The site on the crossover junction endodeoxyribonuclease RuvC from Candidatus Wolfebacteria posed a mixed chemical problem. Its strands and neighbouring helix placed leucines among charged side chains and exposed backbone groups, so a nanobody had to cover nonpolar surface while accommodating polar atoms.

The target sequence was: MKILGIDPGTTRAGYGIIESQGNSITLLDSGLLSVTAKETAQRLVELANSYRELLRKTNPELVAFEKLFFAKNVKTGMDVAQARGVLLLVTAEAGIPFLELSPSEIKLHIAGNGSADKQAVATMVKRITGLKIITGPDDVTDAIAIAIVGANYRKFSV

The starting nanobody sequence was: EVQLLESGGGEVQPGGSLRLSCAASGFTFSERAMSWYRQAPGKQREWVSTITIAGGTFYAESVKGRFTISRDNAKNTLYLQMSSLRAEDTAVYYCAATGPDDGGSSLGLEGSMAYWGQGTLVTVKP

Computed backbone of the complex, before any changes:
Amino acid sequence: MKILGIDPGTTRAGYGIIESQGNSITLLDSGLLSVTAKETAQRLVELANSYRELLRKTNPELVAFEKLFFAKNVKTGMDVAQARGVLLLVTAEAGIPFLELSPSEIKLHIAGNGSADKQAVATMVKRITGLKIITGPDDVTDAIAIAIVGANYRKFSV
Amino acid sequence: EVQLLESGGGEVQPGGSLRLSCAASGFTFSERAMSWYRQAPGKQREWVSTITIAGGTFYAESVKGRFTISRDNAKNTLYLQMSSLRAEDTAVYYCAATGPDDGGSSLGLEGSMAYWGQGTLVTVKP
Repeated sequence: MKILGIDPGTTRAGYGIIESQGNSITLLDSGLLSVTAKETAQRLVELANSYRELLRKTNPELVAFEKLFFAKNVKTGMDVAQARGVLLLVTAEAGIPFLELSPSEIKLHIAGNGSADKQAVATMVKRITGLKIITGPDDVTDAIAIAIVGANYRKFSV
Repeated sequence: EVQLLESGGGEVQPGGSLRLSCAASGFTFSERAMSWYRQAPGKQREWVSTITIAGGTFYAESVKGRFTISRDNAKNTLYLQMSSLRAEDTAVYYCAATGPDDGGSSLGLEGSMAYWGQGTLVTVKP
């Protein structure tokens, strides 16, 4: 089963694509969907185009997103919500089912503690996937974690 | 200087096989995702296959099950094993690599590929 995890941000979205078969998790790809335009609408167009191509090339069976709960900065929270909305729209247009996961669910499942820090999550992602190094910023690691948790939730629904 | 040099193209009968190679230099090969693209006469260049840094392999639907992408990081070489070749596989085949500042995105738009080879011609005879 191929699962895509997405961690949207203001100027980029981290993604991780895993293969889950039985109890085995294999990382297939990870990286960033980055945008360069300064205008909000054009940034969203760039994101949509890049994400659409990613879905076309990978054809995942499930997409997992993190729920948006903490918008301490109203402008930052609104920008992330816009990016997330575009990703959800494109996912729905492709006909791919999706799950939304809380930050505490992800931390609890990955690290055994709903309040686990980023380093604990990164360590467990490396162990679960067998990777020594994850290239890129924390957004990439978080997206891989989202995909892993999404895979486990899907096993009980199917 | 970054160089990508394709080889292994040639003429082949329908149903035949070819192995393309791409020798890479001027960058850290194991830290880049590598792709094959192709361009038939009078058509737009199209994506064929990608092998990611993580070792994941992805294929265009038109070649899935017939083509196998692989890499040898010790030799800085990318491969495309082509089998069950058809007339529609006739094209110039290009090796491509992601750029140094690409956060590892190997599966984005064609424009995200920073380095391209000059191509090798594959002709499947009628």

Every structure and binding outcome described here came from computation, with no experimental measurement. Residues were numbered sequentially along each chain.

In the starting model, CDR2 residues T52, A54, G56 and F58 lay along target residues L27 to D29, and framework W47 rested on target K57. CDR3 residues S106 to L109 reached from target D29 to the helix bearing E53, L54 and K57. This design served as the first lead, and all replacements were in the nanobody.

## Mutant 1: position 104

G104->R in CDR3 was predicted to weaken binding greatly. The glycine had only grazed target Y15, S30 and G31, yet the mutant could not be placed reliably. Added bulk or altered loop geometry may have mattered, but such faint contacts did not establish a cause.

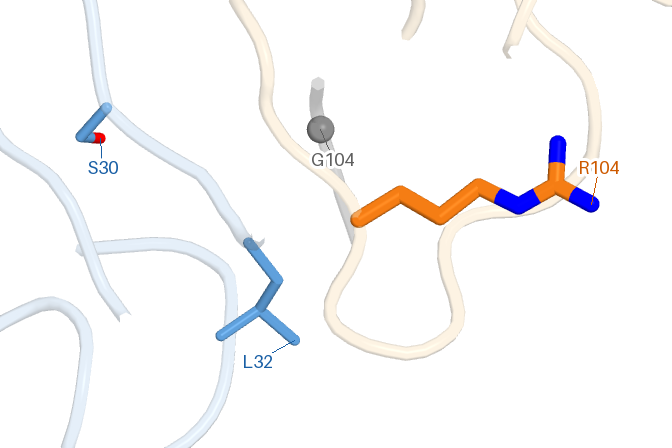
G104->R is overlaid on the lead's pose near target S30 and L32, with the old side chain gray, the new one orange and target residues blue. These views use one predicted model apiece and draw its polar contacts as dashes; the discussion ignores those that don't recur across predictions.

## Mutant 2: positions 52, 58, 105 and 109

The combination of T52->S, F58->M, S105->R and L109->I ranked far below the current lead. In CDR2, T52 had hydrogen-bonded to the target's L28 backbone while F58 covered L28 and T58. In CDR3, S105 had brushed target Y15 and L32, and L109 had rested on E53. No dependable complex emerged, and the loss could not be assigned to one replacement.

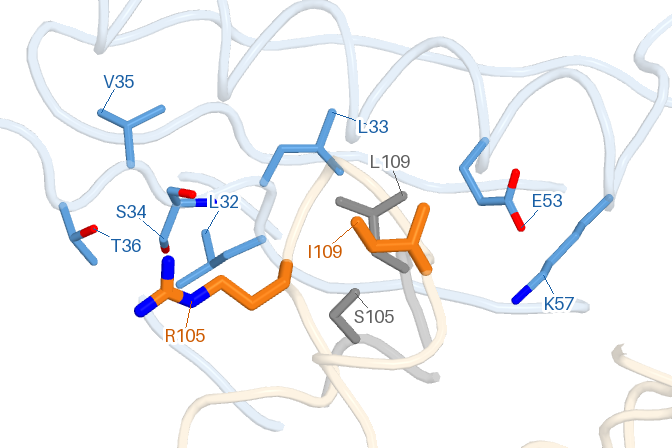
L109->I and S105->R are superimposed on the lead's pose beside target L32, S34, E53 and K57.

## Mutant 3: positions 56, 58, 104 and 108

Together, G56->P, F58->R, G104->S and G108->D were predicted to destabilize the complex severely. G56 had formed a backbone hydrogen bond with target L28, and the G108 backbone had bonded to target K57. Proline restricts the backbone and lacks an amide hydrogen, while arginine brought charge to a largely nonpolar contact. Either could have contributed, although the mutant's orientation remained unresolved.

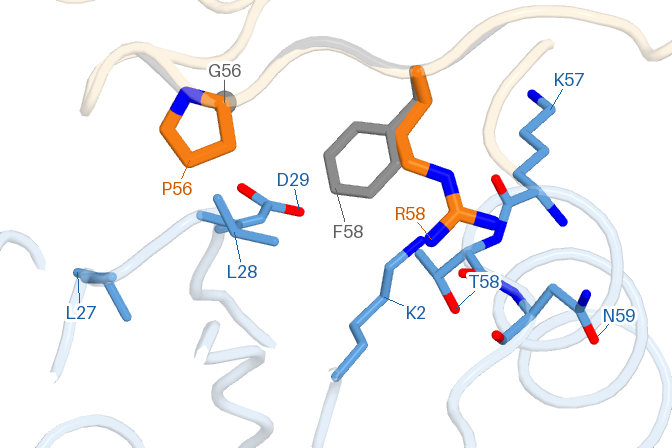
F58->R and G56->P are laid onto the lead's pose near target L27, L28, D29 and T58.

## Mutant 4: position 58

F58->W scored far below the current lead. Although the side chain remained aromatic, no credible binding mode was found. The larger indole may not have fitted where phenylalanine had lain against target L28 and T58.

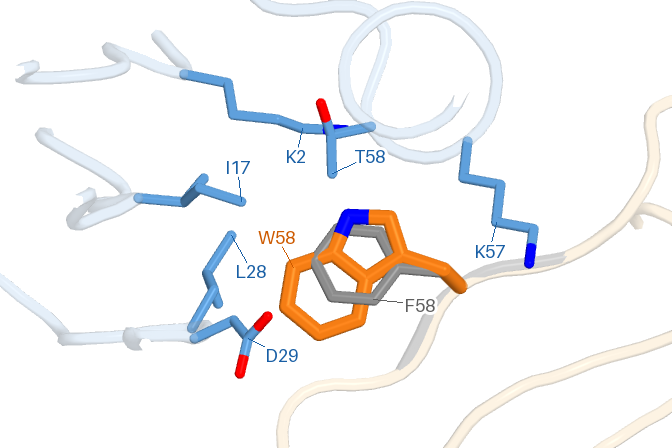
F58->W is overlaid on the lead's pose among target L28, D29, K57 and T58.

## Mutant 5: positions 52, 104, 107 and 108

Combining T52->V, G104->D, L107->N and G108->A was predicted to diminish binding sharply. Valine lacked the hydroxyl that T52 had offered to the target's L28 backbone. Asparagine put a polar amide where L107 had nestled against target D29, L54 and K57. Both were plausible costs, but neither was isolated, and the new contacts could not be determined.

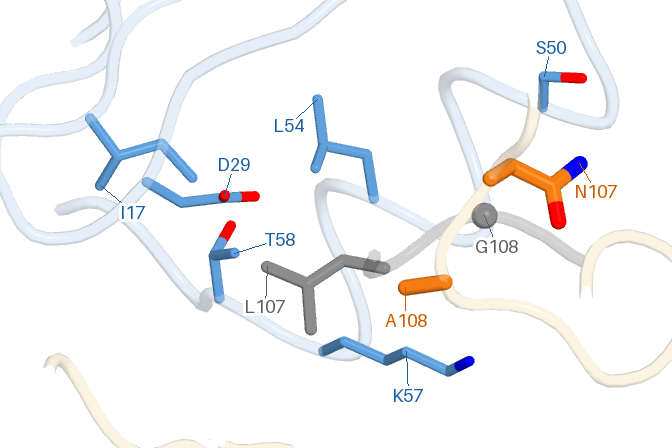
L107->N and G108->A are superimposed on the lead's pose near target D29, S50, L54 and K57.

## Mutant 6: position 104

With G104->S alone, the nanobody ranked far lower. Even this small side chain left it without a reliable placement. Since G104 had scarcely met the target, the result suggested that this version of CDR3 depended on glycine's backbone freedom.

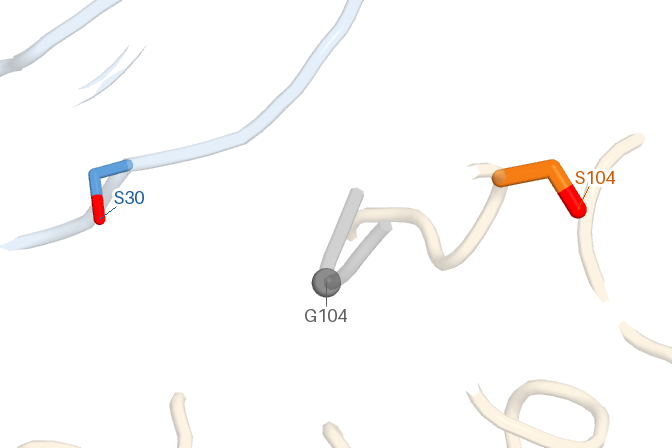
G104->S is laid onto the lead's pose beside target S30.

## Mutant 7: positions 56, 58, 103 and 104

G56->I, F58->Q, G103->W and G104->K were jointly predicted to weaken binding drastically. Bulky residues replaced glycines along the target's strands, including G103 near G31 and L32, and the aromatic contact with target L28 was removed. Crowding or lost packing was conceivable, but no trustworthy structure was available to distinguish them.

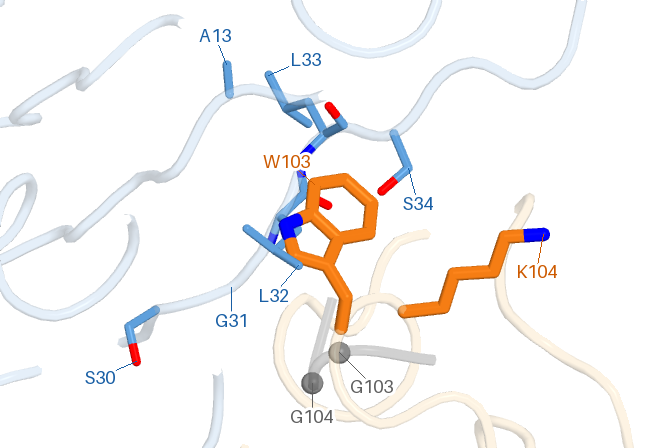
G103->W and G104->K are overlaid on the lead's pose along target S30 to S34.

## Mutant 8: position 109

L109->I left the ranking essentially unchanged. Isoleucine lay against target E53 as leucine had, and nanobody S105 gained contact with target Y15. Either branched hydrocarbon apparently suited this part of the helix, and the starting design remained the current lead.

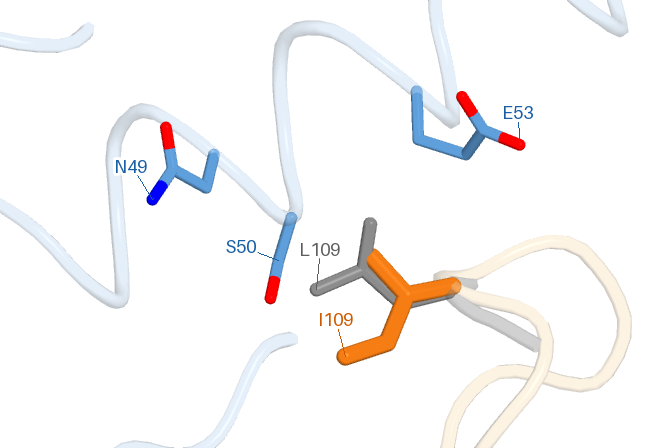
L109->I is shown with target N49, S50 and E53.

## Mutant 9: position 29

F29->V in CDR1 was predicted to strengthen binding, and this mutant became the current lead. Neither side chain contacted the target persistently, but the backbones of nanobody G103 and L107 gained hydrogen bonds to target S34 and K57, respectively. The smaller residue may have let CDR3 settle differently, an indirect effect that the contacts could not confirm.

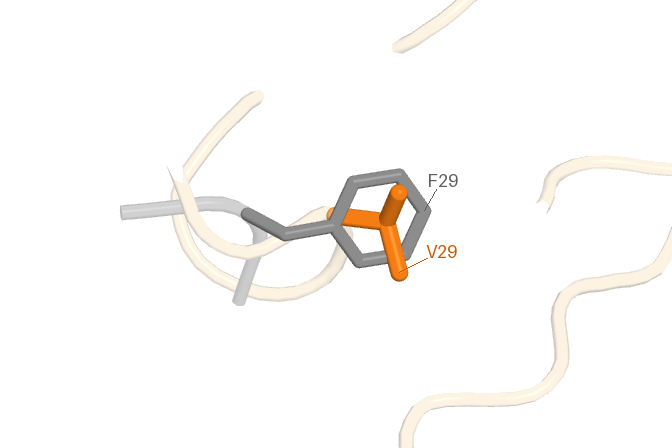
F29->V is shown with no target residue near enough to draw.

## Mutant 10: position 106

S106->K ranked far below the new lead. Serine had hydrogen-bonded to target D29, whereas lysine merely lay against it and bonded through its backbone to target Y15. The nanobody shifted, losing the bond from G103 to target S34 and the packing of L107 on target K57. Despite its complementary charge, lysine was probably too long for this position.

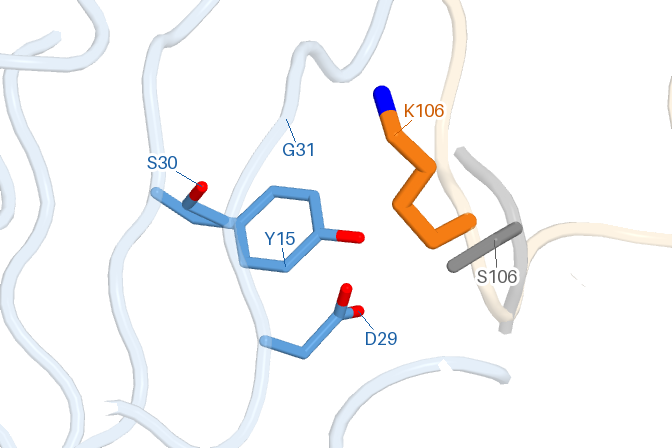
S106->K is shown with target Y15, D29, S30 and G31.

## Mutant 11: positions 31, 99, 104 and 109

E31->D, G99->S, G104->R and L109->I together were predicted to boost binding, and all were carried forward. Nanobody positions 31 and 99 had no lasting target contact before or after. R104 only skimmed target L32 and S34, while I109 brushed S50 in place of leucine's contact with E53.

The hydrogen bonds changed elsewhere. The G103 backbone switched from target S34 to the L32 backbone, and G108 switched from target K57 to S50. S106 lost its bond to target D29, which F58 now touched. A reseated CDR3 could explain the gain, though no single replacement could be credited. Arginine at 104, so damaging alone in the starting design, evidently depended on its sequence context.

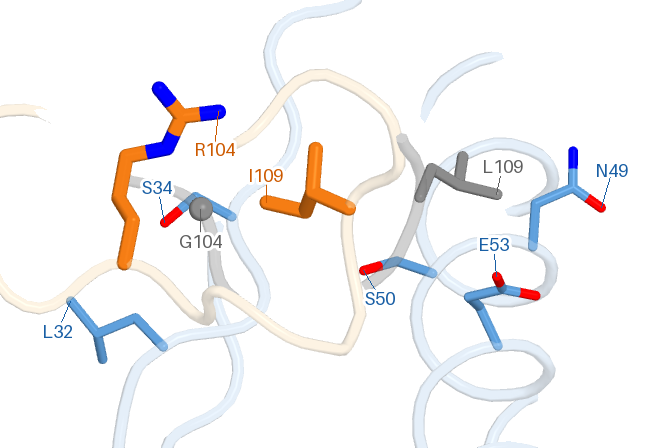
L109->I and G104->R are shown with target L32, S34, S50 and E53.

## Mutant 12: positions 100, 104, 107 and 112

The mutant bearing P100->G, R104->G, L107->F and S112->P scored far below the current lead. L107 had fitted against target L54 and K57, where a rigid ring may have been awkward. P100 and S112 had made no sustained target contact, but removing one proline and adding another could have reshaped CDR3. No convincing complex was obtained, and these explanations remained entangled.

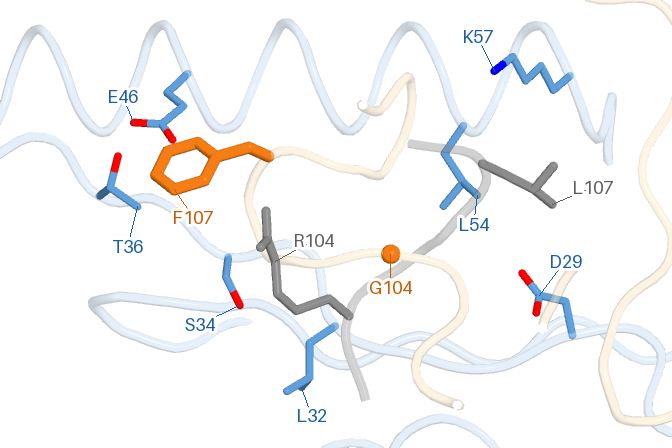
L107->F and R104->G are laid onto the lead's pose near target L32, S34, L54 and K57.

## Mutant 13: position 110

E110->L was predicted to destabilize the complex profoundly. E110 had sat close to target E53, so removing its charge might have relieved repulsion, yet the mutant had no well-defined placement. The contacts did not explain this result.

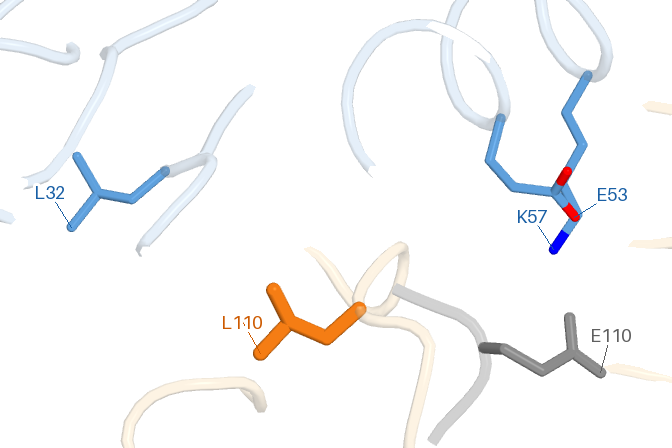
E110->L is superimposed on the lead's pose near target L32, E53 and K57.

## Mutant 14: position 108

G108->V ranked far lower than the current lead. The glycine backbone had hydrogen-bonded to target S50, and with valine no reliable arrangement emerged. A branched side chain probably hindered this close approach to the helix or the loop geometry it required.

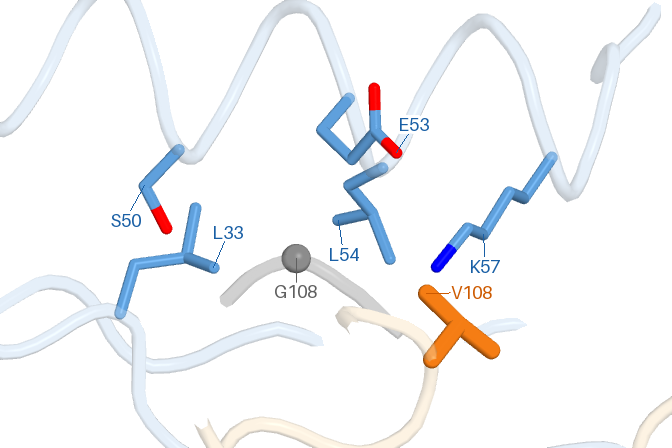
G108->V is overlaid on the lead's pose beside target S50, E53, L54 and K57.

## Mutant 15: position 58

F58->V was predicted to diminish binding greatly. Phenylalanine had spanned target L28, D29 and T58, a surface that valine was probably too short to cover, although its contacts could not be resolved. Alongside the tryptophan result, this suggested a need for a particular size and shape.

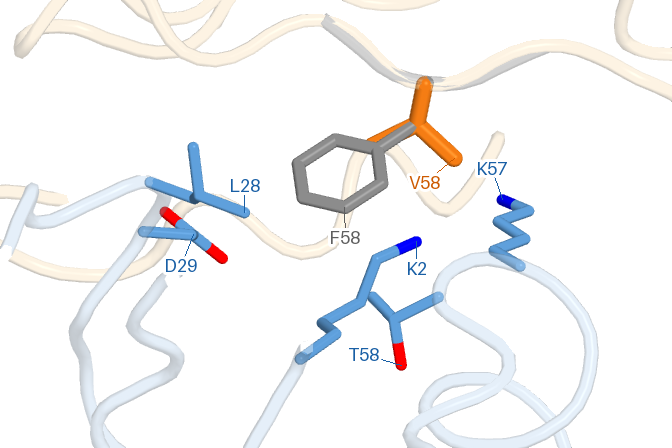
F58->V is laid onto the lead's pose among target L28, D29, K57 and T58.

## The resulting design

Mutant 11 was the best design overall and ranked far above the start, with a confidently predicted interface. It carried F29->V, E31->D, G99->S, G104->R and L109->I.

Its sequence was: EVQLLESGGGEVQPGGSLRLSCAASGFTVSDRAMSWYRQAPGKQREWVSTITIAGGTFYAESVKGRFTISRDNAKNTLYLQMSSLRAEDTAVYYCAATSPDDGRSSLGIEGSMAYWGQGTLVTVKP

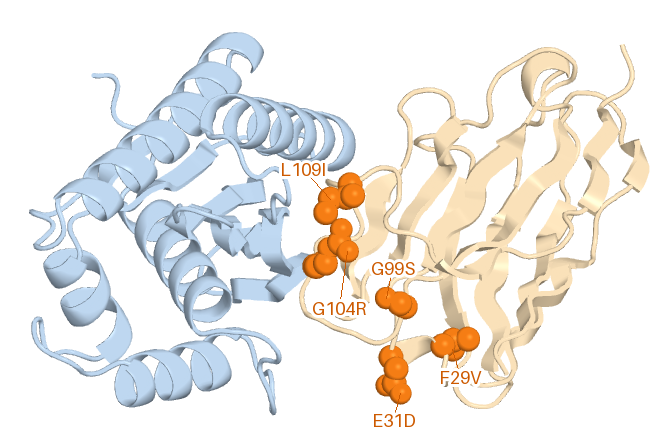
The final complex is shown with the target pale blue, the nanobody pale orange and side chains differing from the start as orange spheres.

The predictions favored a binder that paired its backbone with the target's strands and packed side chains alongside. G56 and T52 bonded to target L28, G103 and S105 paired with target L32, and S105 and D101 bonded to target Y15 and T135, respectively. W47 and L107 covered target K57, although neither was varied alone. Single replacements supported phenylalanine at 58, glycine at 108, serine over lysine at 106, glutamate over leucine at 110 and, away from the interface, valine over phenylalanine at 29. Position 109 accepted leucine or isoleucine.

The models argued against resizing residue 58, adding bulk at 106 or 108, and choosing replacements from neighbouring charges alone. Position 104 tolerated a departure from glycine only alongside other replacements, so the predictions favored treating CDR3 as a coupled unit.